# Side-chain chemistry at a helical site on a Flavobacteriales phage protein

A surface that mixes hydrocarbon with charge makes competing demands on a binder. Covering nonpolar side chains is generally favorable, but stripping water from polar ones is costly unless they find new partners. The site considered here, on a phage protein from Flavobacteriales, is such a surface: it is mostly helical, with aliphatic and aromatic residues lying among charged and amide groups.

Target sequence (possibly one domain of the protein): METDEIKRLDNIRVLSGRMLNTLKPADDKRGMYNAEIRVYDYQELACVIRNLMKLCIIALDQESAEVPPTIENQYIDVGLILGIALQLFPVDEFELLNEISDLFSANKEETE

Starting minibinder, 65 residues: MKKERKERILSKMKELDEAEEEFLSATERDDGSEEGIAEVAISLAEFFRIEYSILRELLEAVEEQ

Predicted structure:
Amino acid sequence: METDEIKRLDNIRVLSGRMLNTLKPADDKRGMYNAEIRVYDYQELACVIRNLMKLCIIALDQESAEVPPTIENQYIDVGLILGIALQLFPVDEFELLNEISDLFSANKEETE
Amino acid sequence: MKKERKERILSKMKELDEAEEEFLSATERDDGSEEGIAEVAISLAEFFRIEYSILRELLEAVEEQ
Repeated sequence: METDEIKRLDNIRVLSGRMLNTLKPADDKRGMYNAEIRVYDYQELACVIRNLMKLCIIALDQESAEVPPTIENQYIDVGLILGIALQLFPVDEFELLNEISDLFSANKEETE
Repeated sequence: MKKERKERILSKMKELDEAEEEFLSATERDDGSEEGIAEVAISLAEFFRIEYSILRELLEAVEEQ
């Protein structure tokens, strides 16, 4: 490989490290990637999950009869959307909140 | 999706709205005491419990397809 071609390949390597940033490798052995979303707080996160659930409900309900005449291939992959909602669900935070709740309940019983 | 499952999901969506209102109310009452912090944590835990229950119902509905 010529010296100029080596420099071009190194430039592409540097650019790739900077510009390939929507997906980041997950720290696991499965070779998966993470994508991030930005929200203001947990209230907005809950709102995102709630609206994803509403879309799933609407999509599952529309299987019954109504076909909009302007939409070709109306299949919505509800399982895919629901999978995103499940991943956004704050499992660790929920577990922590349950432990906090249990601790305060136990302490109240002991102070009797 | 089946009528009974749809009715359960819609009922749980109403419970979720009520749990959110309780969480926001607890946040407004929170004065930084241990009791205020506990009320916020308990109400938010209940909100997430209902939300996860709805997600599970929806997952089962998808699997029935």

The binder engages the site with two helices, the second supplying most of the contacts. All structures and binding changes described here are computational predictions, not experimental observations. Each mutant is compared with the parent, meaning the best design up to that point.

## Helix 1 beside target I57

I9D appears, in the model, to impair binding to the target. The binder's I9 rests against target I57, and aspartate keeps that contact while placing a carboxylate beside a hydrocarbon, a likely desolvation cost. Binder M1 also loses its backbone hydrogen bond and nonpolar contact with target L60, and binder L55 shifts from target I49 toward L82 and A85. The starting design remains the parent.

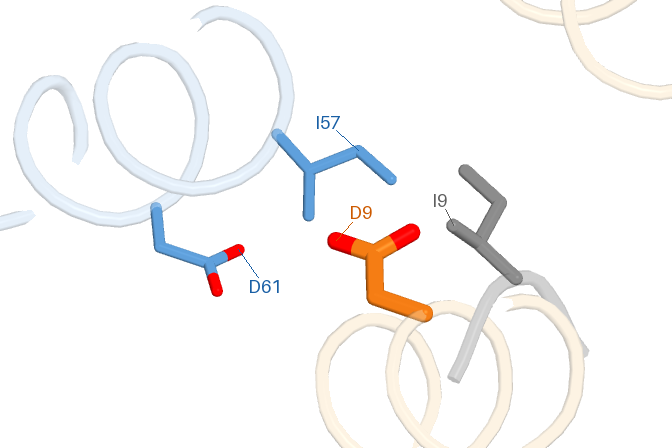
Close-up of I9D with target I57 and D61, showing the old side chain in gray, the new one in orange and target residues in blue. Throughout, dashed lines are the polar contacts of just the one model drawn; a bond that most other predictions lack is treated as absent in the text.

## The middle of helix 2

Predicted binding with F47Q improves. Phenylalanine at this binder position touches target A46, whereas glutamine forms a hydrogen bond to target Q43. Binder F48 and E51 take over the contact with A46, although some contacts elsewhere lapse, including binder A41 with target I100. The gain plausibly comes from pairing one amide with another while A46 stays covered. F47Q is carried forward.

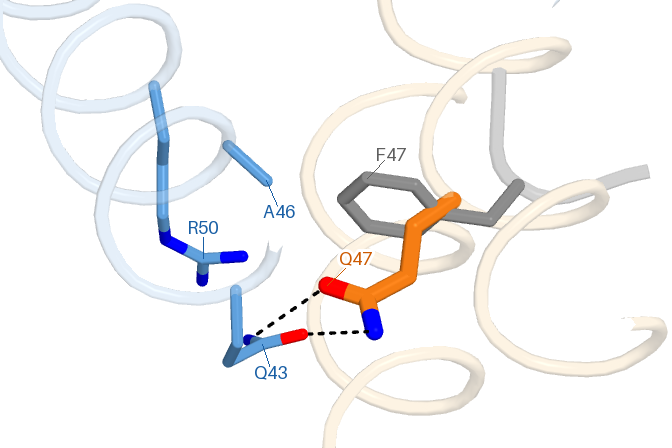
Close-up of F47Q with target Q43, A46 and R50.

For Y52R, the computed change in binding is an increase. The binder's tyrosine touches target F89, and arginine reaches both F89 and F94. Arginine can lay its aliphatic stem and flat, positively charged guanidinium group against aromatic rings, so broader coverage, perhaps with a cation–π contribution, may explain the result. The parent is now F47Q/Y52R.

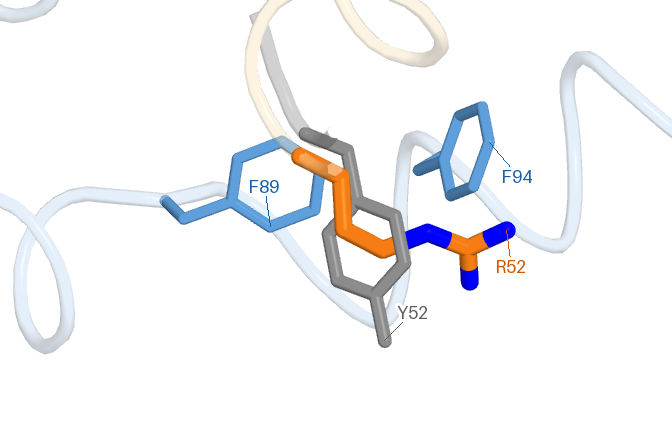
Close-up of Y52R with target F89 and F94.

## Flanking contacts at target Q43 and V78

The thing to know about F23Y is that it leaves the predicted interaction with the target about the same. In the parent, F23 of binder helix 1 lies against target Q43. Tyrosine preserves the ring and that contact, and binder L44 picks up target Y42. The added hydroxyl makes no evident hydrogen bond to the target, and the mutation is not retained.

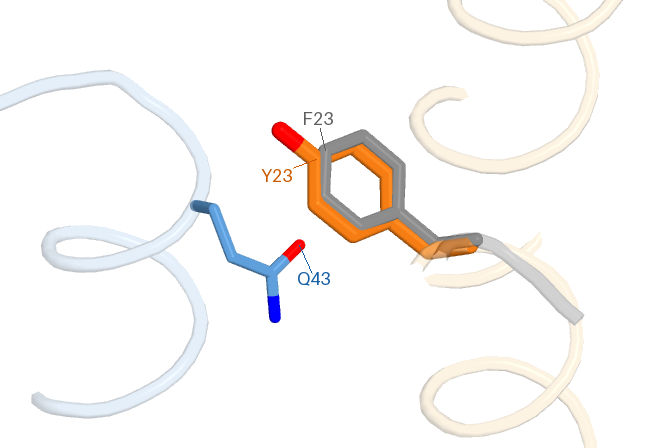
Close-up of F23Y with target Q43.

V62Y appears to have essentially no effect on modelled binding. Near the end of binder helix 2, valine touches target V78, and the larger tyrosine extends to G79 as well. The position evidently has room for a ring, but the extra coverage brings no clear benefit. The parent keeps valine.

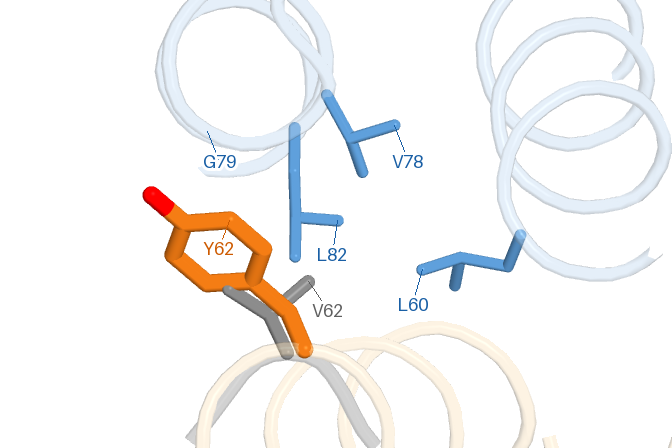
Close-up of V62Y with target L60, V78, G79 and L82.

## The surface around target R50 and M53

Computed binding with L16R worsens. The binder's L16, on helix 1, sits against target R50, where it can cover the nonpolar part of that side chain. Arginine stays in contact but brings like charges close together. The hydrogen bond from binder Q47 to target Q43 also disappears, as do the contacts of binder F48 and E51 with target A46. Repulsion that unsettles the neighboring interface is a reasonable reading, and leucine stays.

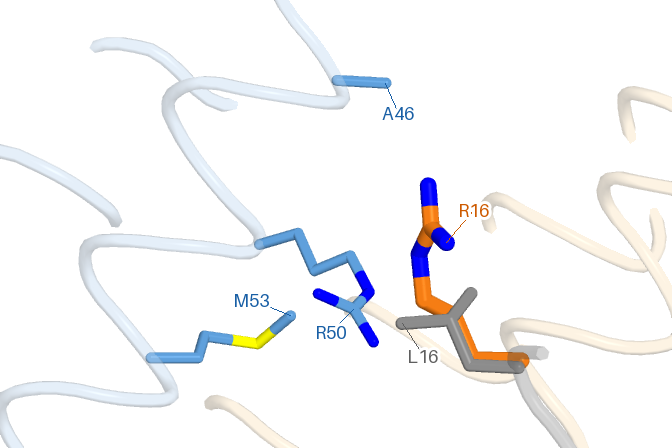
Close-up of L16R with target A46, R50 and M53.

The predicted effect of L58I is a large decrease in binding. Leucine at this helix 2 position meets target M53, C56 and L82. Isoleucine keeps these and adds I57, while binder E20 gains a hydrogen bond to target Q43, so the contacts do not explain the loss. Branching at the β-carbon may fit the space less well or strain the helix. The mutation is discarded.

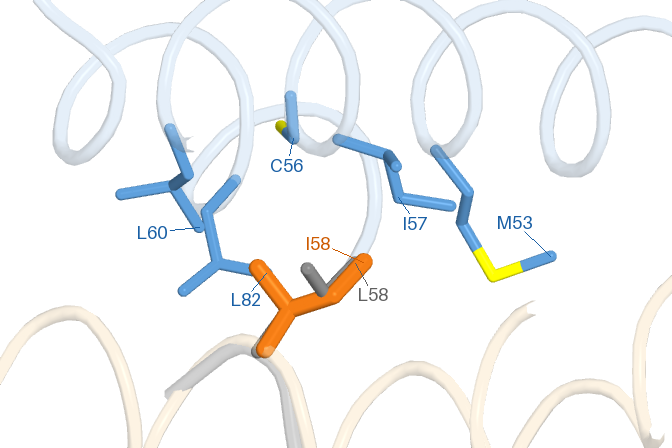
Close-up of L58I with target M53, C56, I57, L60 and L82.

## The region of target Q43 and L97

The main point about L44E is that it weakens the predicted interaction. Binder L44 lies against target L97, and glutamate remains there, offering a charge to a nonpolar neighbor. Binder F23 and Q47 both lose hold of target Q43, and binder F48 leaves target A46. New contacts from binder A41 and V62 apparently do not compensate for this local disturbance, and the parent is unchanged.

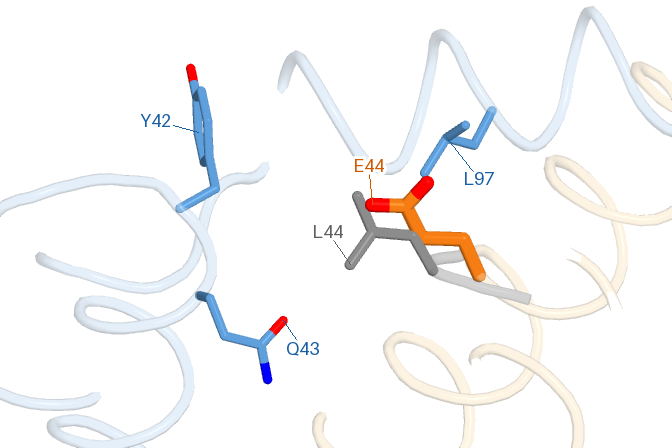
Close-up of L44E with target Y42, Q43 and L97.

F23M appears to impair modelled binding severely. The binder's phenylalanine contacts target Q43, but with methionine the complex can no longer be placed reliably, so no new contacts can be described. Since tyrosine is tolerated here, a rigid aromatic ring may matter, either against Q43 or in supporting the binder's own fold. Phenylalanine is kept.

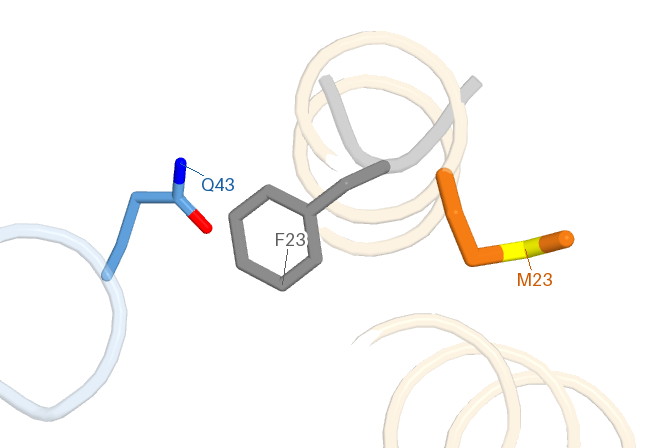
Close-up of F23M with target Q43, the mutant being superimposed on the parent's pose.

## The central face of helix 2

Predicted binding with E51I holds roughly steady. Despite its charge, binder E51 lies against the nonpolar target residues A46, I49 and M53, presumably through its methylene groups. Isoleucine keeps A46 and M53 and exchanges I49 for F89, while binder L16 gains a backbone hydrogen bond to target R50. The carboxylate thus seems dispensable, but replacing it offers no clear advantage, and the parent retains glutamate.

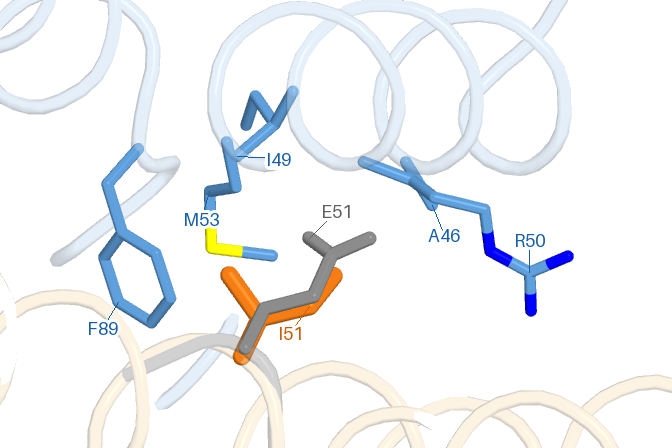
Close-up of E51I with target A46, I49, R50, M53 and F89.

For I54Y, the computed change in binding is a steep decrease. The binder's isoleucine rests on target M53, whereas the tyrosine mutant yields no trustworthy arrangement of the complex. A long, rigid ring may be too bulky for the space, although this cannot be checked without a dependable structure. Isoleucine stays.

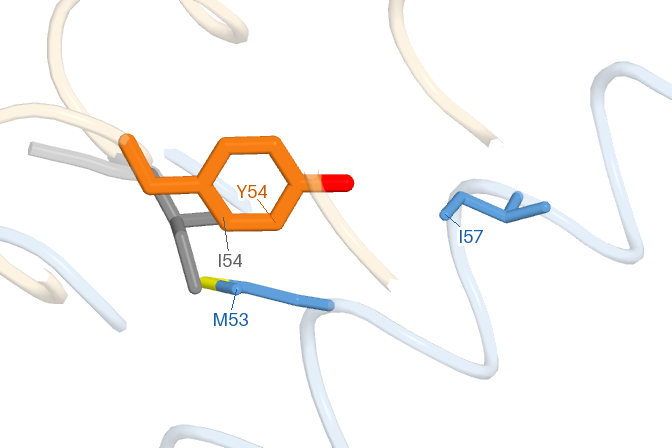
Close-up of I54Y with target M53 and I57.

What matters about F48A is that it greatly weakens the predicted interaction. Binder F48 spans target A46, F89, P90, F94 and L97, and alanine reaches only F94. The contacts of binder F23 and Q47 with target Q43 go too, along with that of binder R49 with target F94. A new salt bridge from binder E51 to target R50 does not rescue the mutant. The ring probably anchors this part of the interface, and it is retained.

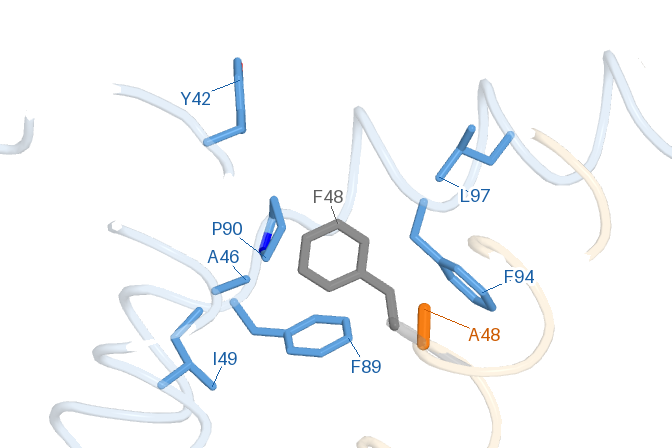
Close-up of F48A with target Y42, A46, I49, F89, P90, F94 and L97.

E51L appears to impair binding in the model. Like the binder's glutamate, leucine touches target A46 and M53, but it trades I49 for R50 and does not reach F89 as isoleucine does. Further along the helix, binder L55 loses target L86 and binder L58 loses target C56. Because isoleucine is tolerated, side-chain shape and its effect on the seating of the helix are likelier causes than the loss of charge. The mutation is not adopted.

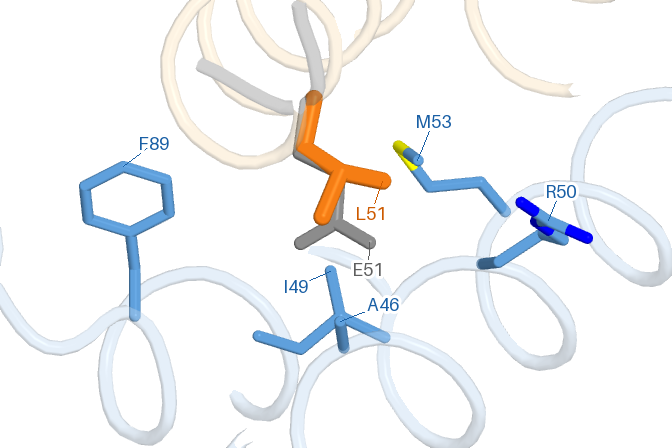
Close-up of E51L with target A46, I49, R50, M53 and F89.

## The binder's N-terminus

Modelled binding with M1F is about unchanged. The binder's first residue, in a loop, touches target L60, and phenylalanine adds a contact with D61. A terminal residue is often mobile, which may be why the added surface counts for little. The parent keeps methionine.

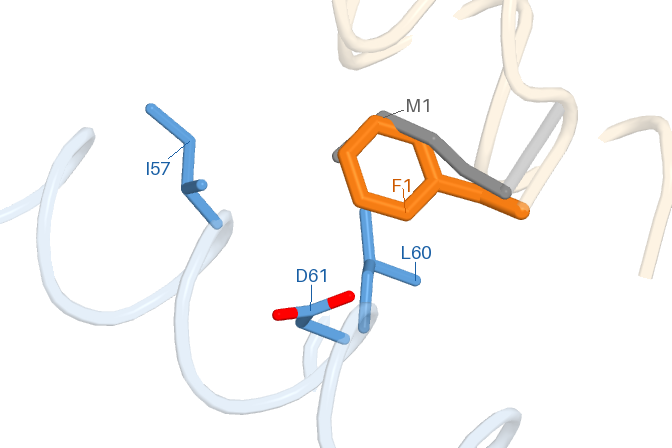
Close-up of M1F with target I57, L60 and D61.

## The inner and outer faces of helix 2

The predicted result of L55E is a large drop in binding. Binder L55 sits among target M53, L86 and F89. Glutamate still meets M53 and L86 but loses F89, and it puts a carboxylate in a hydrophobic patch with no evident partner. The cost of dehydrating that charge probably adds to the lost aromatic contact. Leucine is retained.

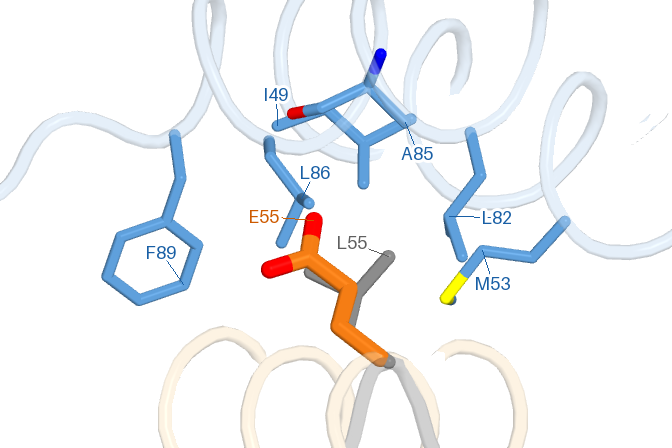
Close-up of L55E with target I49, M53, L82, A85, L86 and F89.

The point to note about E60Q is that it leaves the computed interaction essentially alone. Neither glutamate nor glutamine at this binder position makes a persistent contact with the target, so removing the charge has little to act on at the interface. The parent is unchanged.

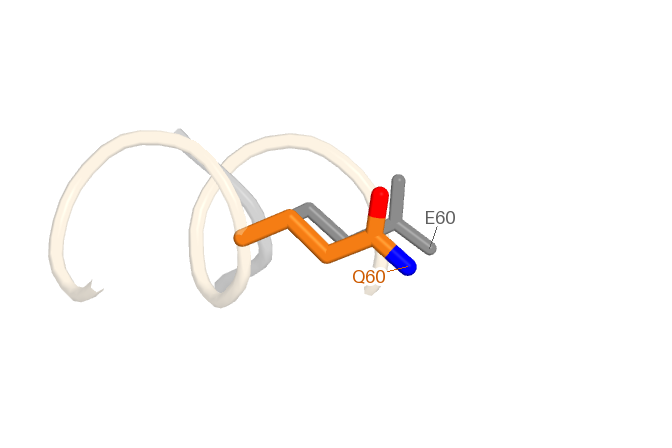
Close-up of E60Q, with no target residue near enough to be drawn.

## Helix 2 opposite target Y42 and L97

L44F appears to reduce predicted binding. Phenylalanine keeps the contact that the binder's leucine makes with target L97 and extends to Y42 and Q43. Binder E20, A41 and V62 also gain contacts, so nothing in the contact pattern accounts for the decline. With glutamate also unfavorable, the position may need both the nonpolar character and the moderate size of leucine. The mutation is not carried forward.

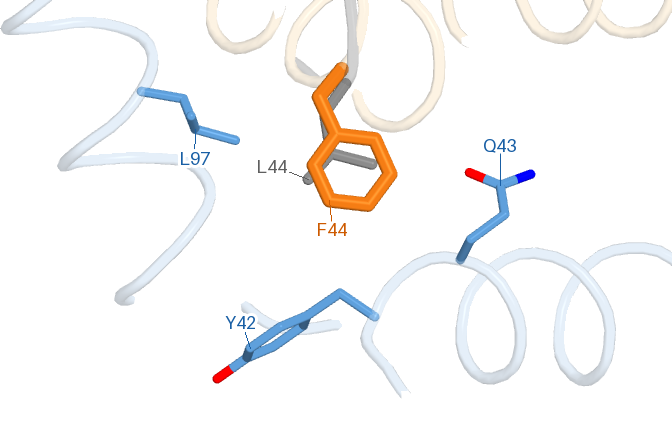
Close-up of L44F with target Y42, Q43 and L97.

## What the target asks of a binder

The best design is F47Q/Y52R, which is predicted to bind far better than the starting sequence and has a confidently modelled interface.

Final sequence: MKKERKERILSKMKELDEAEEEFLSATERDDGSEEGIAEVAISLAEQFRIERSILRELLEAVEEQ

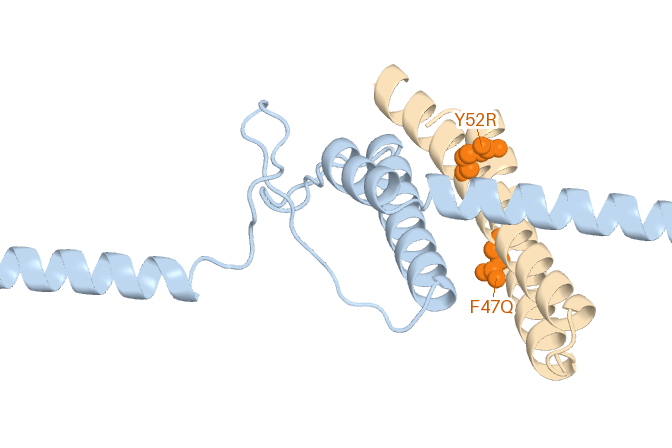
The final complex, with the target in pale blue, the binder in pale orange and the side chains that differ from the start as orange spheres.

The predictions favor a closely fitted hydrophobic core on binder helix 2. It consists of a large aromatic residue at position 48 against target F89, P90, F94 and L97, leucines at 44, 55 and 58, and isoleucine at 54 beside target M53. Bordering this core, they favor glutamine at 47 to hydrogen-bond with target Q43 and arginine at 52 to reach target F89 and F94.

On binder helix 1, the preferred residues are nonpolar at 9 and 16 and aromatic at 23. The final model also has salt bridges from binder K6 and D17 to target D61 and R50, respectively, though neither binder residue is tested by mutation. Binder positions 1, 60 and 62 tolerate the replacements tried, and 51 accepts glutamate or isoleucine but does worse with leucine.

The predictions disfavor carboxylates at binder positions 9, 44 and 55, a positive charge at 16 beside target R50, loss of the ring at 23 or 48, and addition of one at 44 or 54. Even exchanging leucine for its isomer at 58 is predicted to be very costly, which suggests that this site rewards the right side-chain shape more than additional contacts.